# Side-chain replacements in a nanobody against a Leeuwenhoekiella protein

The target is a Leeuwenhoekiella protein annotated as 3-methyl-2-oxobutanoate hydroxymethyltransferase, or possibly one domain of it. The site spans a helix and the neighboring strands and loops.

Target sequence: MKTIFTLICILSFFNLKAQEPEQAKEVVVAFFNAFHQQDTLAMKELMYDSVKMQSIGMSKDGELKLSTSSFDSFLKSIAGIPENVNFEERILDYQTRSDALMANVWTPYEFYINSELSHCGVNNFQMIWDEGSWKIFYIVDTRNRQSCD

Starting nanobody (VHH): EVQLVESGGGLVKPGGSLRLSCAASGFTLSDYINAWFRQAPGKEREFVSAIDTEGDTYYADSVKGRFTISRDNAKNSLYLQMNSLRAEDTAVYYCAAINPRLSRDPRGGNALYWGQGTLVTVSS

The predicted pose of the binder on its target:
Amino acid sequence: MKTIFTLICILSFFNLKAQEPEQAKEVVVAFFNAFHQQDTLAMKELMYDSVKMQSIGMSKDGELKLSTSSFDSFLKSIAGIPENVNFEERILDYQTRSDALMANVWTPYEFYINSELSHCGVNNFQMIWDEGSWKIFYIVDTRNRQSCD
Amino acid sequence: EVQLVESGGGLVKPGGSLRLSCAASGFTLSDYINAWFRQAPGKEREFVSAIDTEGDTYYADSVKGRFTISRDNAKNSLYLQMNSLRAEDTAVYYCAAINPRLSRDPRGGNALYWGQGTLVTVSS
């Protein structure tokens, strides 16, 4: 009697493990594909609802700055990049963690404008499991303009 | 509707002061690099001052020490305090919102939105 109940509890805990961590990475890959195509509709379709966006950087005087912007402003900025300007967020790695409800995708990156390095850092994508897929609900990055080597 | 509206221009004597304002509607000004440009008669538009998304300020050499840029996020407004005005400061002054994704340096940035301009005349 005790052994049967113990086995059932162990199996129940085992079923709470991460949902599709490779799919979380694939959503972030799709986000960057849409980003490079300036496809704002495709980027919006990967979001859960509203998205909080933050950036962490250093001022020229070395003061730590945390800024918050709207997803709408982000989309307008991407859509507003002129056709004669080449840009690339080069993703150096994808590191994923997840459980049944939440995923994180950590992406070290370099950002290039017309083949010149503009800045580097890390993106941190927070995602929620929604009806069989991962959706992005929070993005924060770091931006280093002084040393990327 | 996105809009930038400058005000505060006028006629002032050399050595005087003016304060320009730029009110933004339809978007959050602090999500962008905010800049002042000016265009004197017969000349190309030139950079005056900017404040970026991290709060760093930039000034053209010709105005450094005389002009001060500031931003009031609660009022969604940009300001330019102009002191010790000179005849060569006479121009139409424009407010701009610059794409923060392309450059931290506002001189090379892509301006997404422009105001209509406000005239500053510095004359005896």

All structures here are computed, so every effect on binding is a prediction, not a measurement. Numbering is sequential along each chain, not by an antibody scheme. Each variant is made from, and compared with, the best so far, called the working design.

## CDR1 and CDR2 contacts

G26A and E54G are made together. Binder G26 grazes target K76, while E54 rests against target K65. For this pair, predicted binding worsens sharply, and no reliable pose emerges. Lost charge pairing or altered loop flexibility could be responsible, but the two replacements cannot be separated.

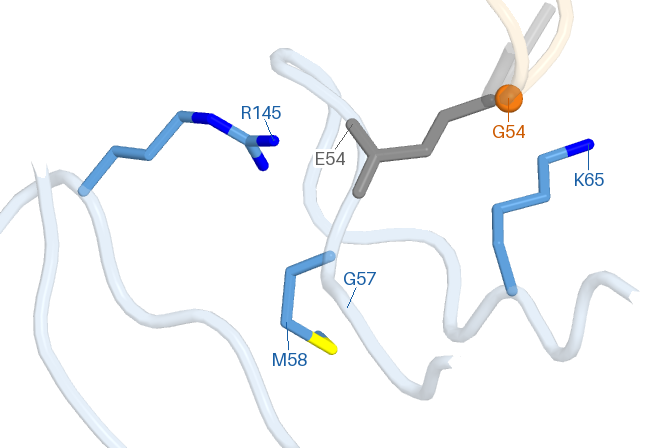
E54G overlaid on the earlier pose near target K65 and R145, with the old side chain gray, the new residue orange and the target's residues blue. These views use one predicted model apiece and draw its polar contacts as dashes; a bond that most other predictions lack is treated as absent in the text.

## CDR3 along the helix

R101K changes a binder arginine that lies against target F74 and I78, near the like charge of target R143. As modeled, it appears to leave binding about the same, and it is not kept. The lysine meets target F35, I78 and F111 and forms a salt bridge with E89. It still puts a positive charge near R143, which may explain the tie.

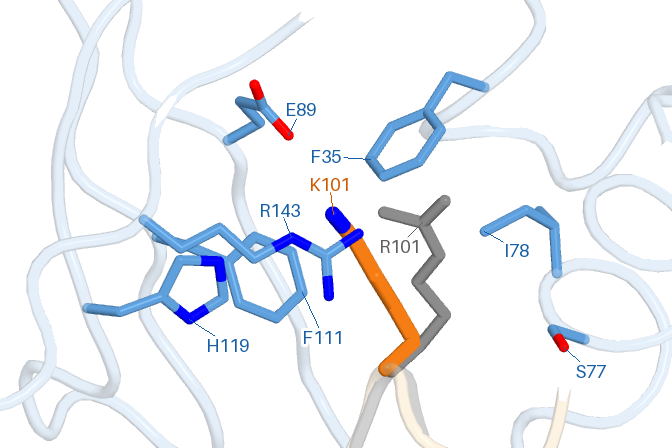
R101K with target F35, I78, E89, F111 and R143.

N99T replaces a binder asparagine that sits against target S77 and hydrogen-bonds to its backbone. After this replacement, the binder is predicted to bind far more loosely. No dependable pose is found; threonine may be too short to make the same bond.

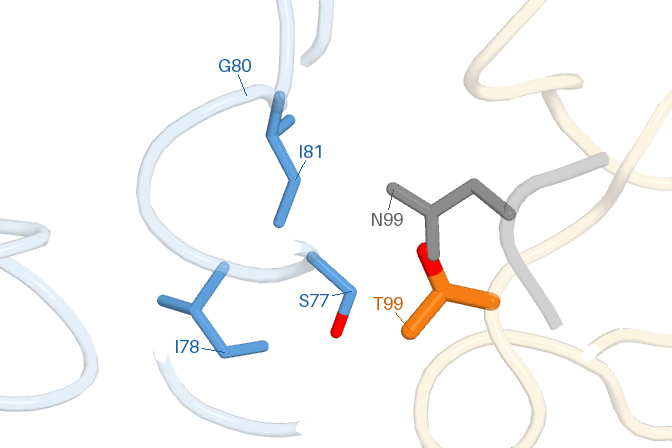
N99T with target S77, I78, G80 and I81.

T53I changes a CDR2 residue that brushes target S67, and R101W changes the arginine beside target F74, I78 and R143. With both in place, the binder is predicted to outbind the working design, and both are carried forward. I53 still only brushes S67, while W101 fits against target F35, F74, I78 and F111. Removing a charge from this hydrophobic patch plausibly helps, though a contribution from I53 cannot be excluded.

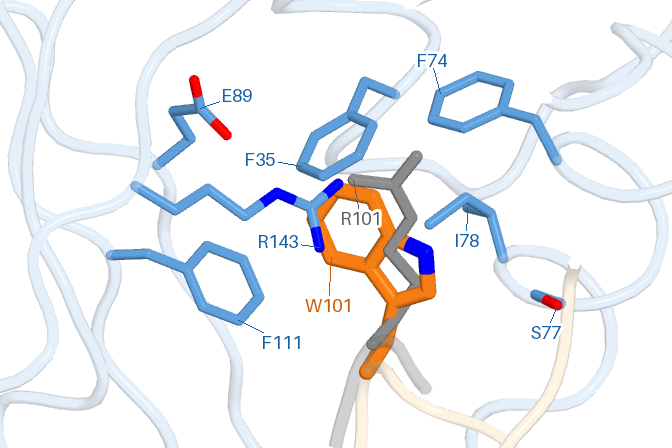
R101W with target F35, F74, I78, F111 and R143.

## The helix's polar face

Y113N replaces a binder tyrosine in light contact with target K76. Here, predicted binding worsens. N113 finds no lasting partner, and binder D31 loses its hydrogen bonds to target S70, so the ring may support the binding geometry indirectly.

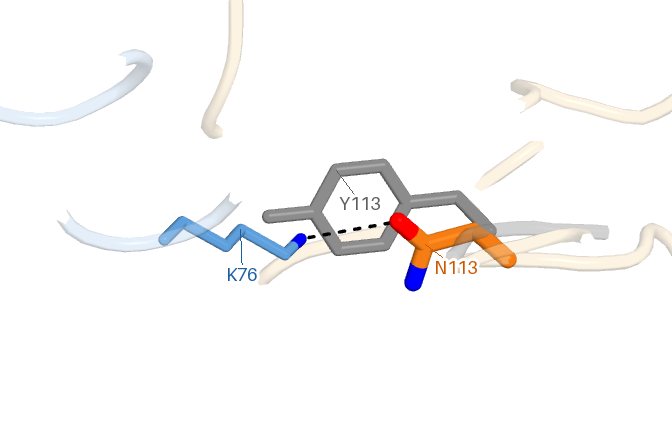
Y113N beside target K76.

N99T is now made in the design carrying I53 and W101, where the asparagine still bonds to the backbone of target S77. In the model, it appears to impair binding. T99 only skims S77, and despite some new contacts elsewhere, binder D31 loses hydrogen bonds to target S70 and S73. The asparagine may help align the binder along the helix.

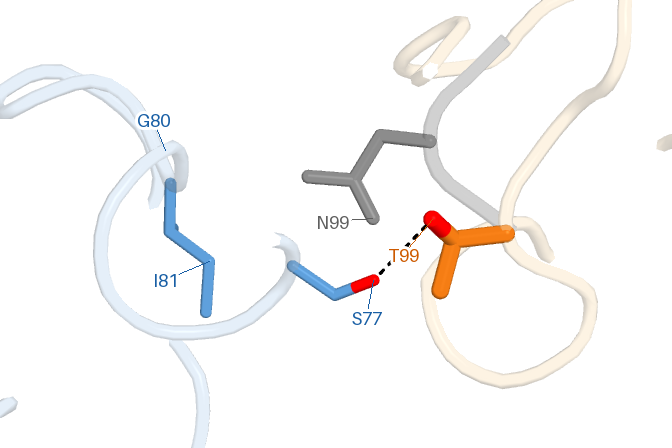
N99T with target S77, G80 and I81.

Y32S removes a CDR1 ring that leans on target S73. Afterward, the binder is expected to bind much more loosely. It cannot be placed with confidence, perhaps because serine is too small to cover the helix surface or brace the neighboring loops.

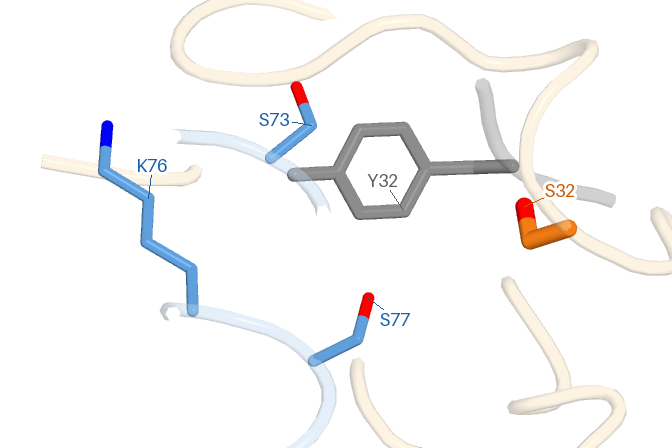
Y32S with target S73, K76 and S77.

## The CDR3 turn and the K60 loop

P100L and W101K alter a binder proline that grazes target S77 and the tryptophan against target F35, F74, I78 and F111. With both in place, the binder is predicted to fall far short of the working design. No credible pose results. Lysine roughly matches arginine at 101 in the starting design, so its charge may be only part of the cost, with the lost rigidity of proline adding to it.

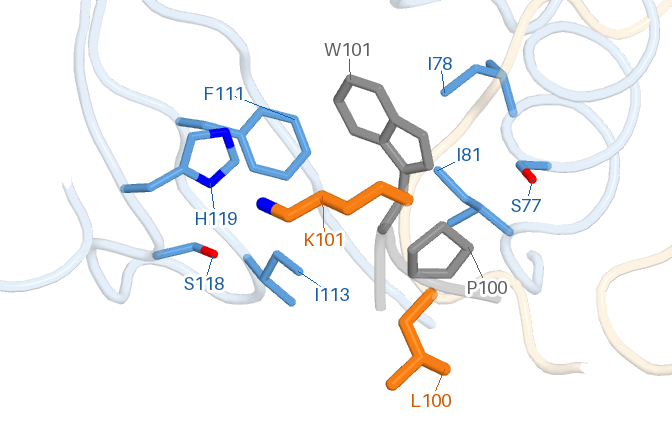
P100L and W101K overlaid on the earlier pose near target S77, I78 and F111.

D56P and Y58G both lie in CDR2. D56 contacts target S59 and K60 and hydrogen-bonds to the K60 backbone, while Y58 just reaches K60. The predicted consequence is much weaker binding, with no trustworthy pose. Proline cannot make aspartate's hydrogen bonds and glycine may loosen the strand, so either could contribute.

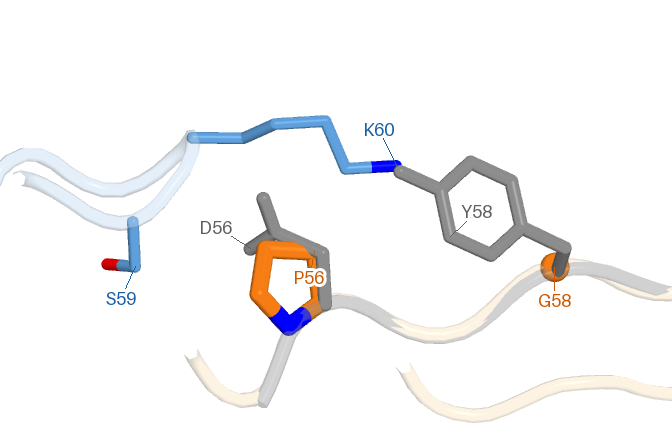
D56P and Y58G overlaid on the earlier pose near target S59 and K60.

P100H changes only the binder proline that grazes target S77. As modeled, it appears to impair binding severely. The H100 backbone bonds to target R143, but binder W101 loses target F35 and I78 and picks up M53. Proline probably matters for how it aims its neighbor at the hydrophobic patch.

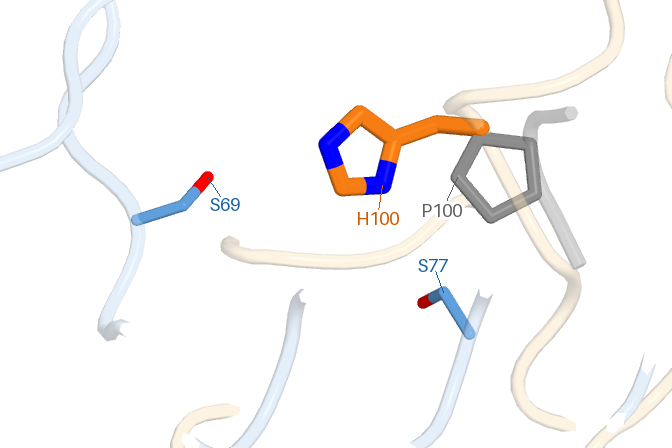
P100H with target S69 and S77.

D56E and N99R lengthen two binder residues that bond to the target backbone, at K60 and S77 respectively. After these replacements, the binder is predicted to hold on far more weakly. The model settles on no convincing pose. Backbone hydrogen bonds demand precise reach, which either longer side chain might overshoot.

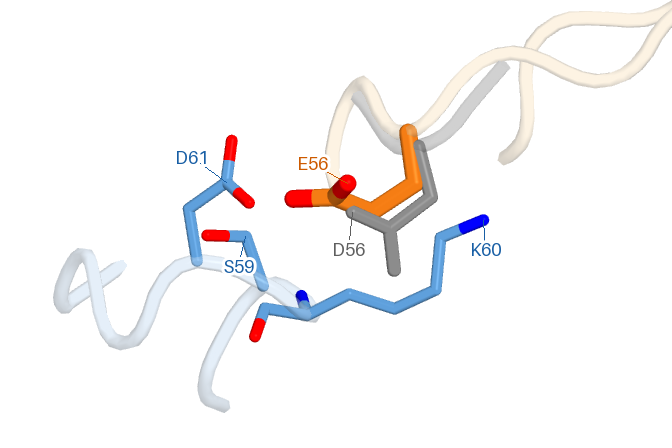
D56E overlaid on the earlier pose near target S59, K60 and D61.

## Around target R143 and R145

P100L is combined with R104T. Binder P100 lightly touches target S77, and R104 bonds to the backbone of target R145, close to its positive charge. With this pair in place, the binder is expected to underperform the working design. L100 meets target R143 and T104 meets target S118, but binder D31 loses its bonds to S70 and its packing against S73. Any relief of repulsion seems outweighed, possibly by the loss of proline.

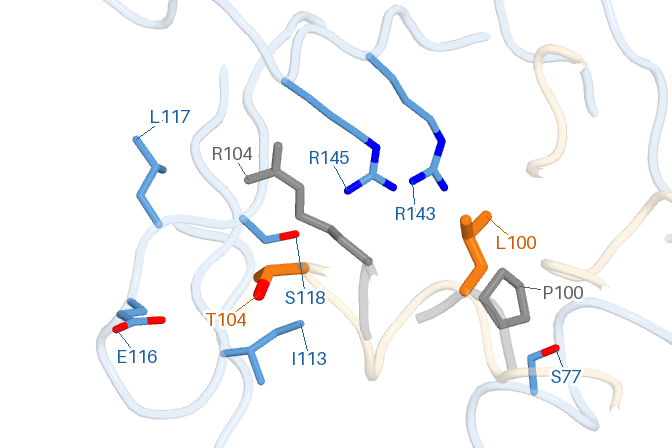
P100L and R104T with target S77, S118, R143 and R145.

E54D shortens a binder glutamate that, in the working design, forms a salt bridge with target R145. For this replacement, predicted binding improves, and D54 is carried forward. The aspartate pairs with target R143 instead. It may suit this basic patch by presenting the same charge on a less flexible side chain.

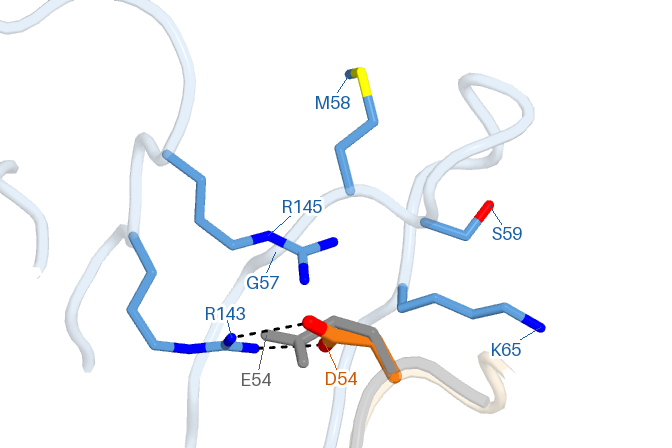
E54D with target K65, R143 and R145.

## The hydrophobic patch

L102F enlarges a binder leucine nestled against target I81, P82 and V85. In the model, it appears to weaken binding greatly. No reliable pose remains, suggesting that a rigid ring does not fit where leucine does.

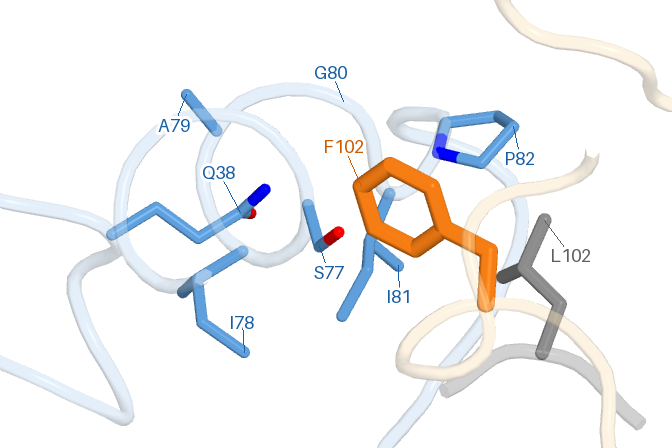
L102F overlaid on the earlier pose near target I78, I81 and P82.

W101V shrinks the binder residue covering target F35, F74, I78 and F111. After this replacement, the binder is predicted to bind more tightly, and V101 joins the working design. Valine keeps only I78 and F111, while binder L102 trades target P82 for I113. The lost contacts do not explain the gain; a compact nonpolar residue may let the loop settle with less strain.

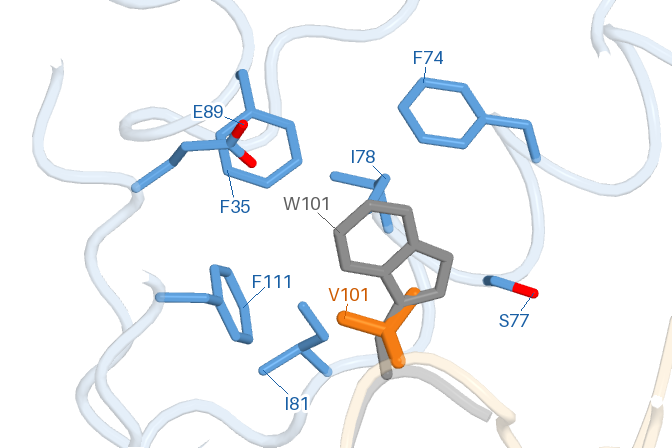
W101V with target F35, F74, I78 and F111.

## The target backbone at K60 and S77

D56I and N99R replace the binder residues hydrogen-bonded to the backbone of target K60 and S77. With both in place, the binder is predicted to trail the working design by a wide margin, and its pose is uncertain. Isoleucine has no polar side-chain group and arginine is much longer than asparagine, but neither replacement is tested alone.

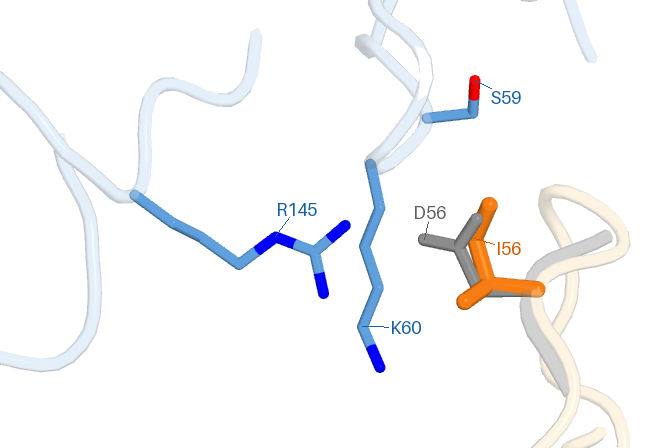
D56I overlaid on the earlier pose near target S59, K60 and R145.

## The whole interface

The best design carries T53I, E54D and R101V relative to the start. Its predicted binding is far better, and its interface is modeled with confidence.

Final sequence: EVQLVESGGGLVKPGGSLRLSCAASGFTLSDYINAWFRQAPGKEREFVSAIDIDGDTYYADSVKGRFTISRDNAKNSLYLQMNSLRAEDTAVYYCAAINPVLSRDPRGGNALYWGQGTLVTVSS

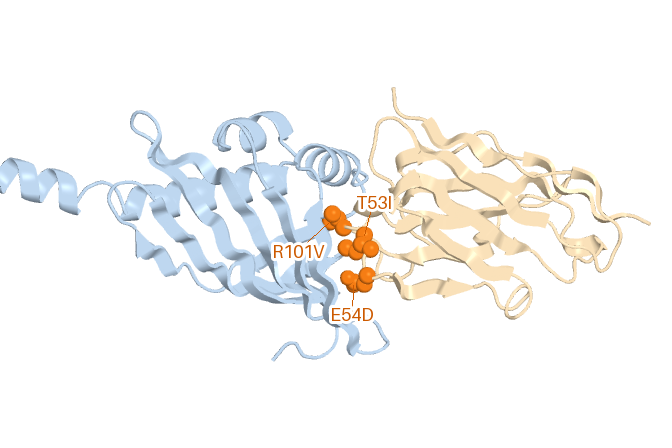
The final complex, with the target pale blue, the binder pale orange and side chains that differ from the start as orange spheres.

The predictions favor a compact nonpolar residue at binder position 101, against target I78 and F111, and leucine at 102, against target I81, V85 and I113. At 54 they favor a short acid, which in the final model pairs with both target R143 and R145. Binder I53 also rests on R143, though its own contribution is untested.

Along the helix, they favor keeping binder N99 bonded to the backbone of target S77 and Y32 against S73. Binder D31 bonds to target S70 and S73, and several poorer variants disturb it. P100 and Y113 seem worth keeping despite little direct contact. So does D56 at target K60, although it is only ever replaced alongside another residue.

The predictions argue against a positive charge at 101, phenylalanine at 102, threonine at 99, serine at 32 and the loss of proline at 100.